Designing a nanobody against the AlpA regulator from Ktedonobacter

The surface this nanobody covers on its target, the phage transcriptional regulator AlpA from Ktedonobacter, is mostly helical, with a few loop residues, and mixes nonpolar side chains with charged and polar ones. All structures and binding effects described here are computed, and none has been measured.

Target sequence: MSKLKRKVAVVESVFLTVKDVADLFQVDRSTVYNWMYYAGLPSMRVGRRSRRFERSQIEAWAKSREG

Starting nanobody: DVQLQESGGGSVQAGGSLTLSCTASGLTSSEITMGWYRQAPGKERELIATIYSPRLISYKDSVQGRFIITRDNTGDNTKSTVTLQMNRLKPEDTAVYYCNTRDITTREKTWGQGTRVTVSS

Structure prediction before any mutation:
Amino acid sequence: MSKLKRKVAVVESVFLTVKDVADLFQVDRSTVYNWMYYAGLPSMRVGRRSRRFERSQIEAWAKSREG
Amino acid sequence: DVQLQESGGGSVQAGGSLTLSCTASGLTSSEITMGWYRQAPGKERELIATIYSPRLISYKDSVQGRFIITRDNTGDNTKSTVTLQMNRLKPEDTAVYYCNTRDITTREKTWGQGTRVTVSS
Repeated sequence: MSKLKRKVAVVESVFLTVKDVADLFQVDRSTVYNWMYYAGLPSMRVGRRSRRFERSQIEAWAKSREG
Repeated sequence: DVQLQESGGGSVQAGGSLTLSCTASGLTSSEITMGWYRQAPGKERELIATIYSPRLISYKDSVQGRFIITRDNTGDNTKSTVTLQMNRLKPEDTAVYYCNTRDITTREKTWGQGTRVTVSS
């Protein structure tokens, strides 16, 4: 438990959570999920139900949608 | 430095419309989101609409279908103007409305001074 908890915490310091993405783009968390499901926002799973977002992939994704 | 200038506030009767405008200047990047928040007396400031591009727009449920956010950037991306068209206004829409920017690379936020909207029944 503590060993797994520490590894998750380190991952979170490098990658963004759903809340972090929502705060960054100034949207609700539900919008971030809609982007994942319907707009191709790249994400990765950490554990069973946690989602993480790599900063450079998100910025590239957002830039591709400026058109 | 980023500077925000808001306009378009005022008083209107319920059912009416208002258009808010906000121009951000001094931008050094096109990697910003722009948004509108509002704060009613005694309440917390709440996010109501955001735009990164015409394909990335979000609305709070309470304004969905009534408010329309649009954004125009200058060709050199040093200025960006967002417009919030507010239709079918209700007394509960009465608040000070704030424009803001969020740079998605640096995470910096800039807030406007606020513009008052009053909707009388």

Positions are counted sequentially along each chain, not by an antibody numbering scheme. Every change is in the nanobody, and each design is compared with its parent, the best design so far. The starting nanobody cannot be placed on the target with confidence.

What happens with T to Y at position 33 in CDR1 and P to A at position 54 in CDR2?

Prediction: The pair is expected to reduce affinity. Neither parent nor design has a reliable pose, so contacts cannot explain why. The parent stays.

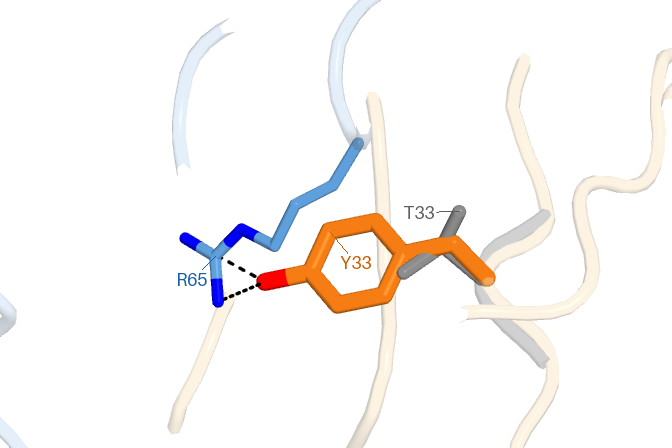
T to Y at position 33 near target R65, with the old binder laid onto the new pose; close-ups show old side chains gray, new ones orange and target residues blue. Here and below, any dashes link polar atoms that lie close in one sampled model; the text counts only contacts that most of the models share.

What about E to I at position 31 and T to M at position 33, both in CDR1?

Prediction: These changes are expected to enhance affinity greatly, and both are carried forward. A credible pose emerges, with I31 against target E59, A62 and K63, and M33 against target F25. Nonpolar side chains plausibly suit this patch, and removing a negative charge near E59 may help, though neither change is tested alone.

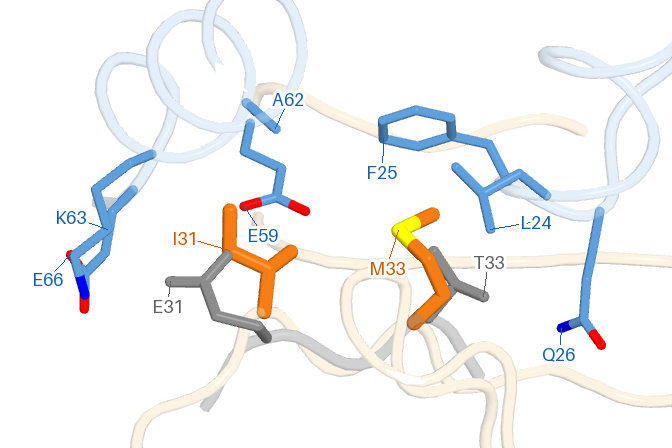
E to I at position 31 and T to M at position 33, with target residues including F25, E59, A62 and K63.

How does the design fare with I to L at position 31 and R to E at position 107 in CDR3?

Prediction: Reduced affinity is expected, so the parent stays. E107 turns a like-charge encounter with target R55 into a salt bridge, but L31 loses target A62, and binder I104 and T105 lose target E59. Those losses may outweigh the better charge match.

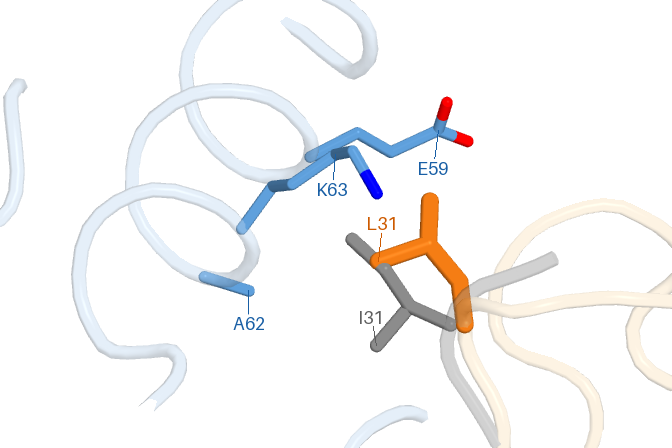
I to L at position 31, with target E59, A62 and K63.

What follows from I to T at position 31 and R to A at position 102 in CDR3?

Prediction: Affinity is expected to fall sharply, and neither change is kept. The smaller, polar T31 retains only target K63. A102 still meets target Q26 but cannot make arginine's hydrogen bonds to the backbone of target D23 and L24.

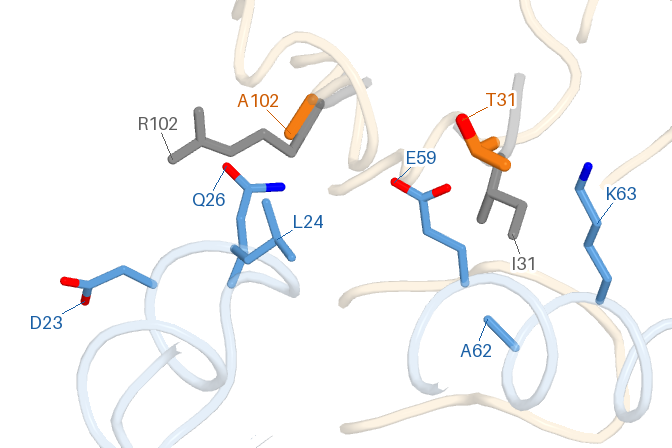
R to A at position 102 and I to T at position 31, with target D23, L24, Q26, E59, A62 and K63.

And Y to N at position 52 with L to F at position 56, both in CDR2?

Prediction: This design is expected to reduce affinity and is set aside. N52 only grazes target E66, where tyrosine rested. F56 adds target F25 to leucine's contacts with W35, W61, A62 and R65, yet binder I104 and T105 lose target E59.

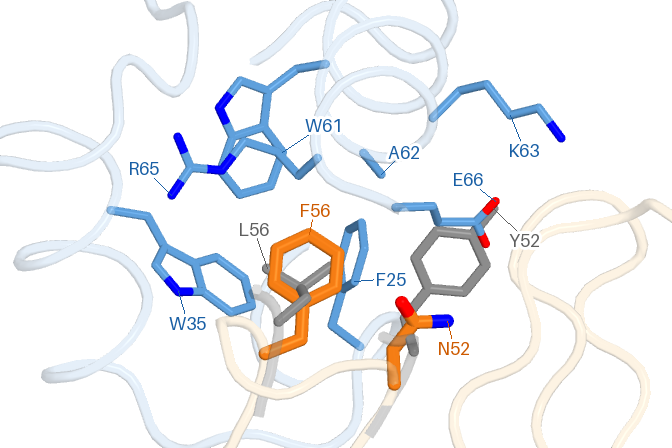
L to F at position 56 and Y to N at position 52, with target residues including F25, W35, W61 and E66.

What is the effect of S to R at position 53 in CDR2 and R to K at position 107?

Prediction: A large reduction in affinity is expected, leaving the parent in place. No dependable pose remains. In the parent, S53 hydrogen-bonds to the backbone of target R65 and lies against E66, a spot where arginine may be too bulky.

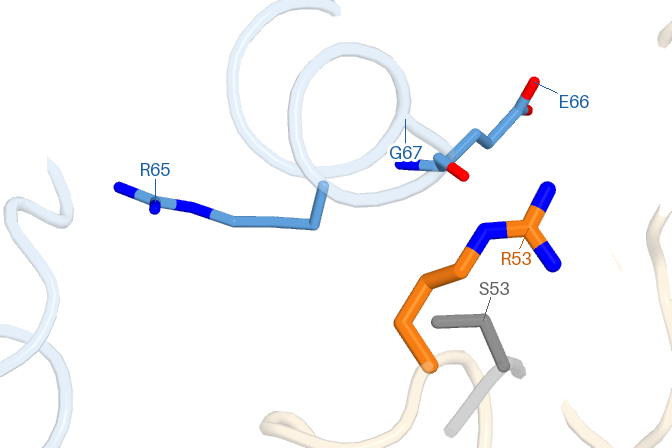
S to R at position 53, with target R65, E66 and G67.

What comes of I to H at position 31 and R to N at position 102?

Prediction: Together they are expected to reduce affinity, and both are dropped. H31 finds no lasting contact in isoleucine's patch. The shorter N102 keeps target Q26 and the backbone bond to L24 but misses D23, while binder T105 loses its bonds to target R55 and E59.

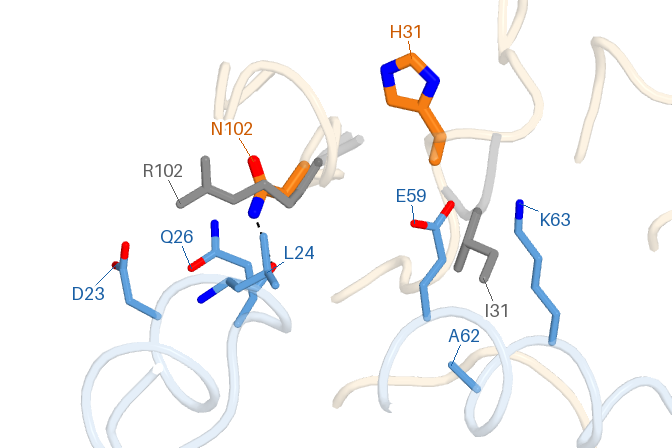
R to N at position 102 and I to H at position 31, with target D23, L24, Q26, E59, A62 and K63.

How do M to I at position 33 and R to E at position 107 fare?

Prediction: They are expected to reduce affinity substantially, so the parent stands. The pose shifts: I33 leaves target F25, and E107 pairs with target R65, away from R55. Binder R102 loses both bonds to the target backbone. Methionine's longer, flexible chain may help hold the original placement.

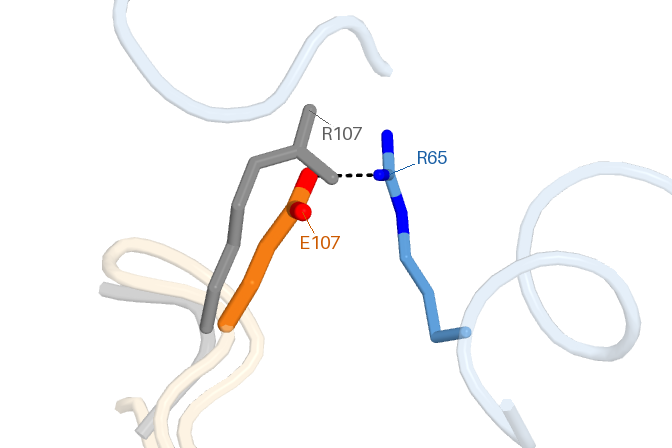
R to E at position 107 near target R65, with the old binder laid onto the new pose.

What does Y to I at position 52 do alone?

Prediction: This change is expected to reduce affinity greatly and is not kept. Tyrosine lies against target E66, whereas with isoleucine the pose becomes uncertain. A flat ring with a polar tip probably suits this acidic neighbor better than a branched hydrocarbon.

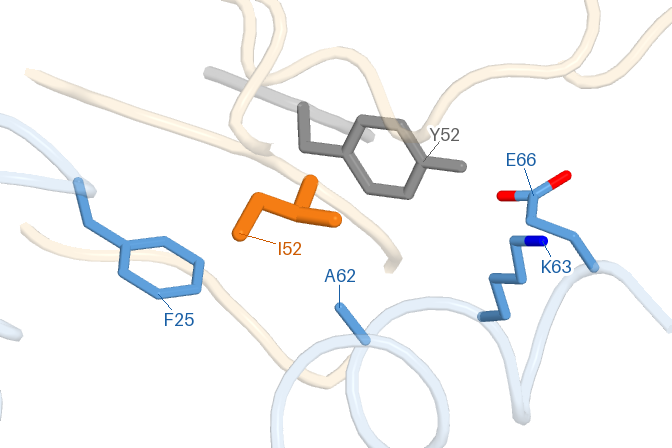
Y to I at position 52, with target F25, A62, K63 and E66.

What about S to Y at position 53 and R to Y at position 107?

Prediction: Much reduced affinity is expected, and the parent stays. Tyrosine removes the positive charge near target R55, but the design has no trustworthy pose. Crowding at position 53, beside target R65 and E66, is again possible, though position 107 also changes both times.

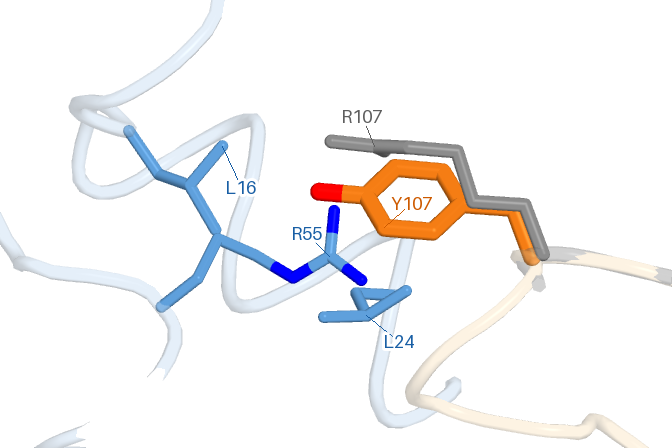
R to Y at position 107 near target L16, L24 and R55, with the variant laid onto the earlier design's pose.

What happens with S to G at position 58 in CDR2 and I to V at position 104 in CDR3?

Prediction: The pair is expected to enhance affinity, making this the new parent. G58 gives up serine's hydrogen bond to target T31 and most of its contact with V27. V104 keeps isoleucine's contacts with target L24, F25, E59 and the R55 backbone. Elsewhere, binder S29, L47 and R55 gain contacts with target K63, V27 and R65, respectively, so the smaller side chains may let the nanobody settle better.

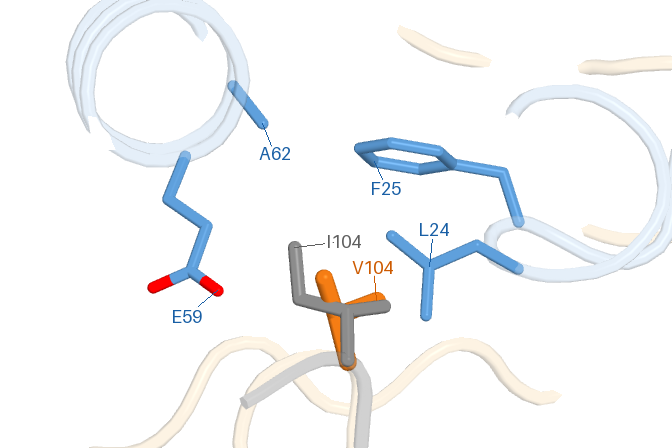
I to V at position 104, with target L24, F25, E59 and A62.

What follows from L to F at position 56 and R to F at position 102?

Prediction: A steep drop in affinity is expected, and both are discarded. The nanobody can no longer be placed reliably. F56 retained a pose earlier, so suspicion falls on F102, whose ring cannot hydrogen-bond to target D23 and L24, but the effects are not separated.

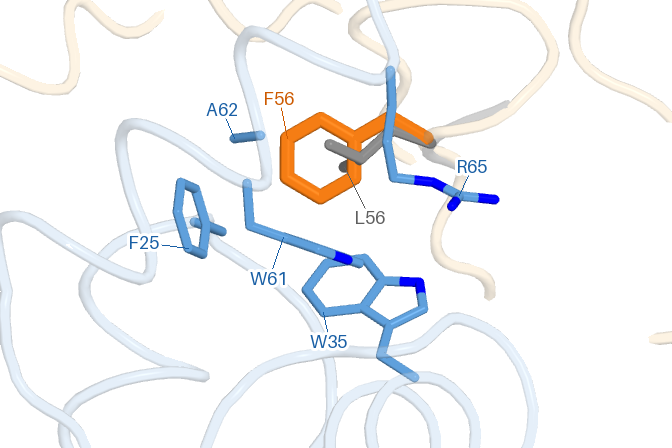
L to F at position 56, with target F25, W35, W61, A62 and R65.

What does S to G at position 30 in CDR1 do?

Prediction: Affinity is expected to stay about the same, so the parent is retained. Serine has no stable target contact, and glycine only brushes target K63. Binder S29 and I31 lose their contacts with K63, apparently at little cost.

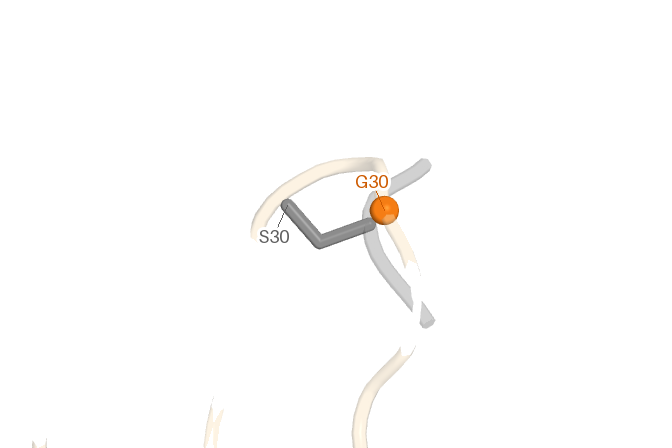
S to G at position 30, with no target residue close enough to draw.

And I to M at position 31 with Y to L at position 59 in CDR2?

Prediction: These are expected to reduce affinity markedly, and neither is carried forward. The pose becomes unreliable. Y59 only skims target D28 and T31 in the parent, so disturbing the fuller contacts of I31 may matter more, though either change could be responsible.

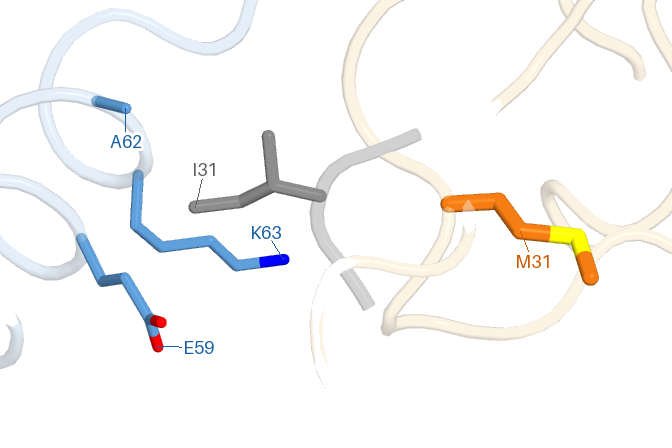
I to M at position 31 near target E59, A62 and K63, with the variant laid onto the earlier design's pose.

What is the effect of N to L at position 100 in CDR3?

Prediction: Enhanced affinity is expected, and this design becomes the parent. Leucine trades asparagine's hydrogen bond to target Q26 for packing against it. Binder Y37 stops packing there, but binder T50 gains packing and a bond to the Q26 backbone, and binder L47 reaches target D28. A snugger fit around Q26 plausibly repays the lost bond.

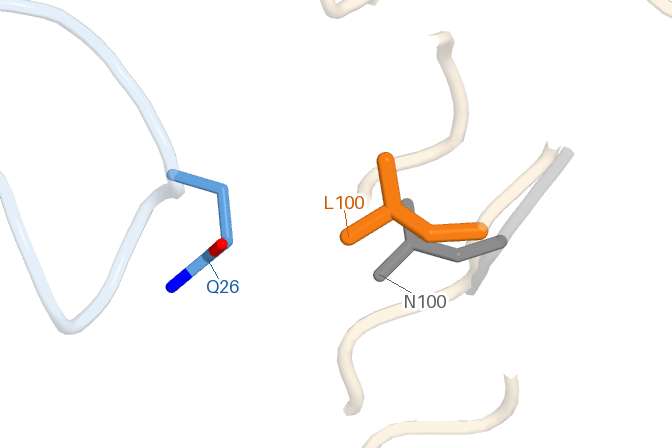
N to L at position 100, with target Q26.

How do T to I at position 50 in CDR2 and R to K at position 102 fare?

Prediction: The combination is expected to reduce affinity, so the parent stays. I50 adds contact with target V27 but lacks threonine's hydroxyl, and the bond to the target Q26 backbone disappears. K102 keeps the backbone bonds to target D23 and L24 but loses arginine's salt bridge to D23. Binder K109 also loses its bond to Q26.

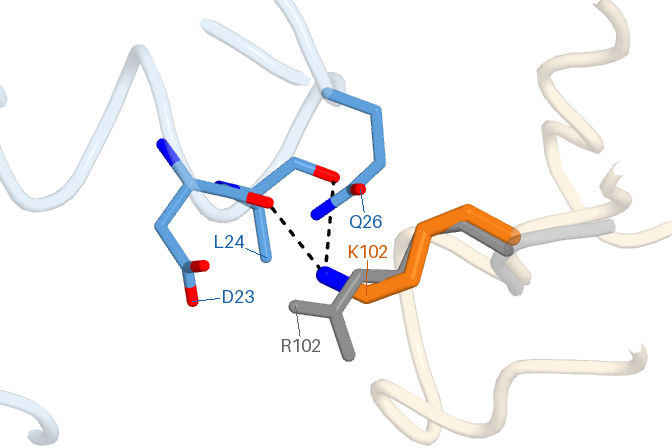
R to K at position 102, with target D23, L24 and Q26.

What comes of I to V at position 31 and L to E at position 100?

Prediction: Affinity is expected to decline sharply, and the parent is kept. The shorter V31 loses target E59. The charged E100 no longer holds target Q26, and the contacts that binder T50 and L47 gained with leucine vanish.

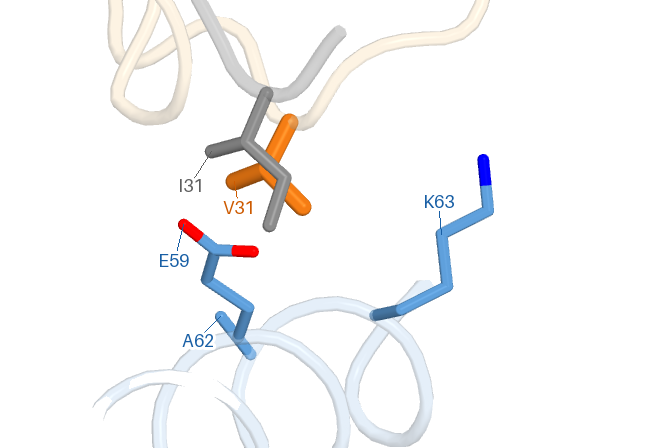
I to V at position 31, with target E59, A62 and K63.

Which design is best overall?

It carries I31, M33, G58, L100 and V104. It is expected to enhance affinity greatly over the start, and its modelled interface is moderately confident.

Final nanobody: DVQLQESGGGSVQAGGSLTLSCTASGLTSSIIMMGWYRQAPGKERELIATIYSPRLIGYKDSVQGRFIITRDNTGDNTKSTVTLQMNRLKPEDTAVYYCLTRDVTTREKTWGQGTRVTVSS

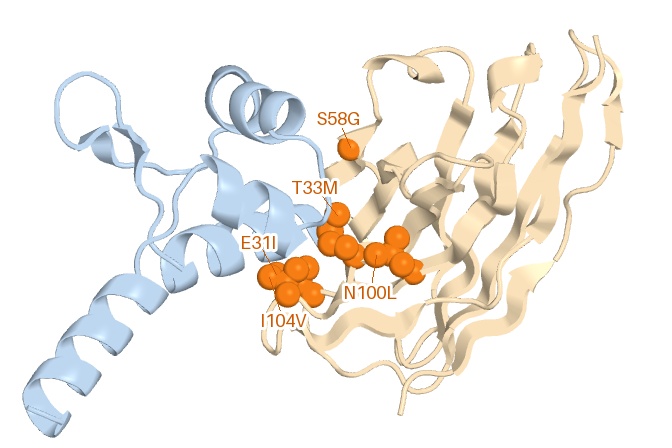
The whole final complex, with the target pale blue, the binder pale orange and side chains that differ from the start as orange spheres.

What does this target want from a binder?

The predictions favor nonpolar side chains of fitting shape: binder I31 on target E59, A62 and K63, M33 and V104 on target F25, and L56 against target W35 and W61. Around target Q26, they favor leucine at position 100 with the hydrogen-bonding T50. They also favor arginine at 102 for target D23 and L24, and tyrosine at 52 and a small serine at 53 beside target R65 and E66.

They disfavor isoleucine at 52 and, less certainly because these changes come in pairs, replacing I31 or R102, adding bulk at 53, or placing an acid at 100. Designs that gain a salt bridge at position 107 while losing other contacts are also expected to reduce affinity.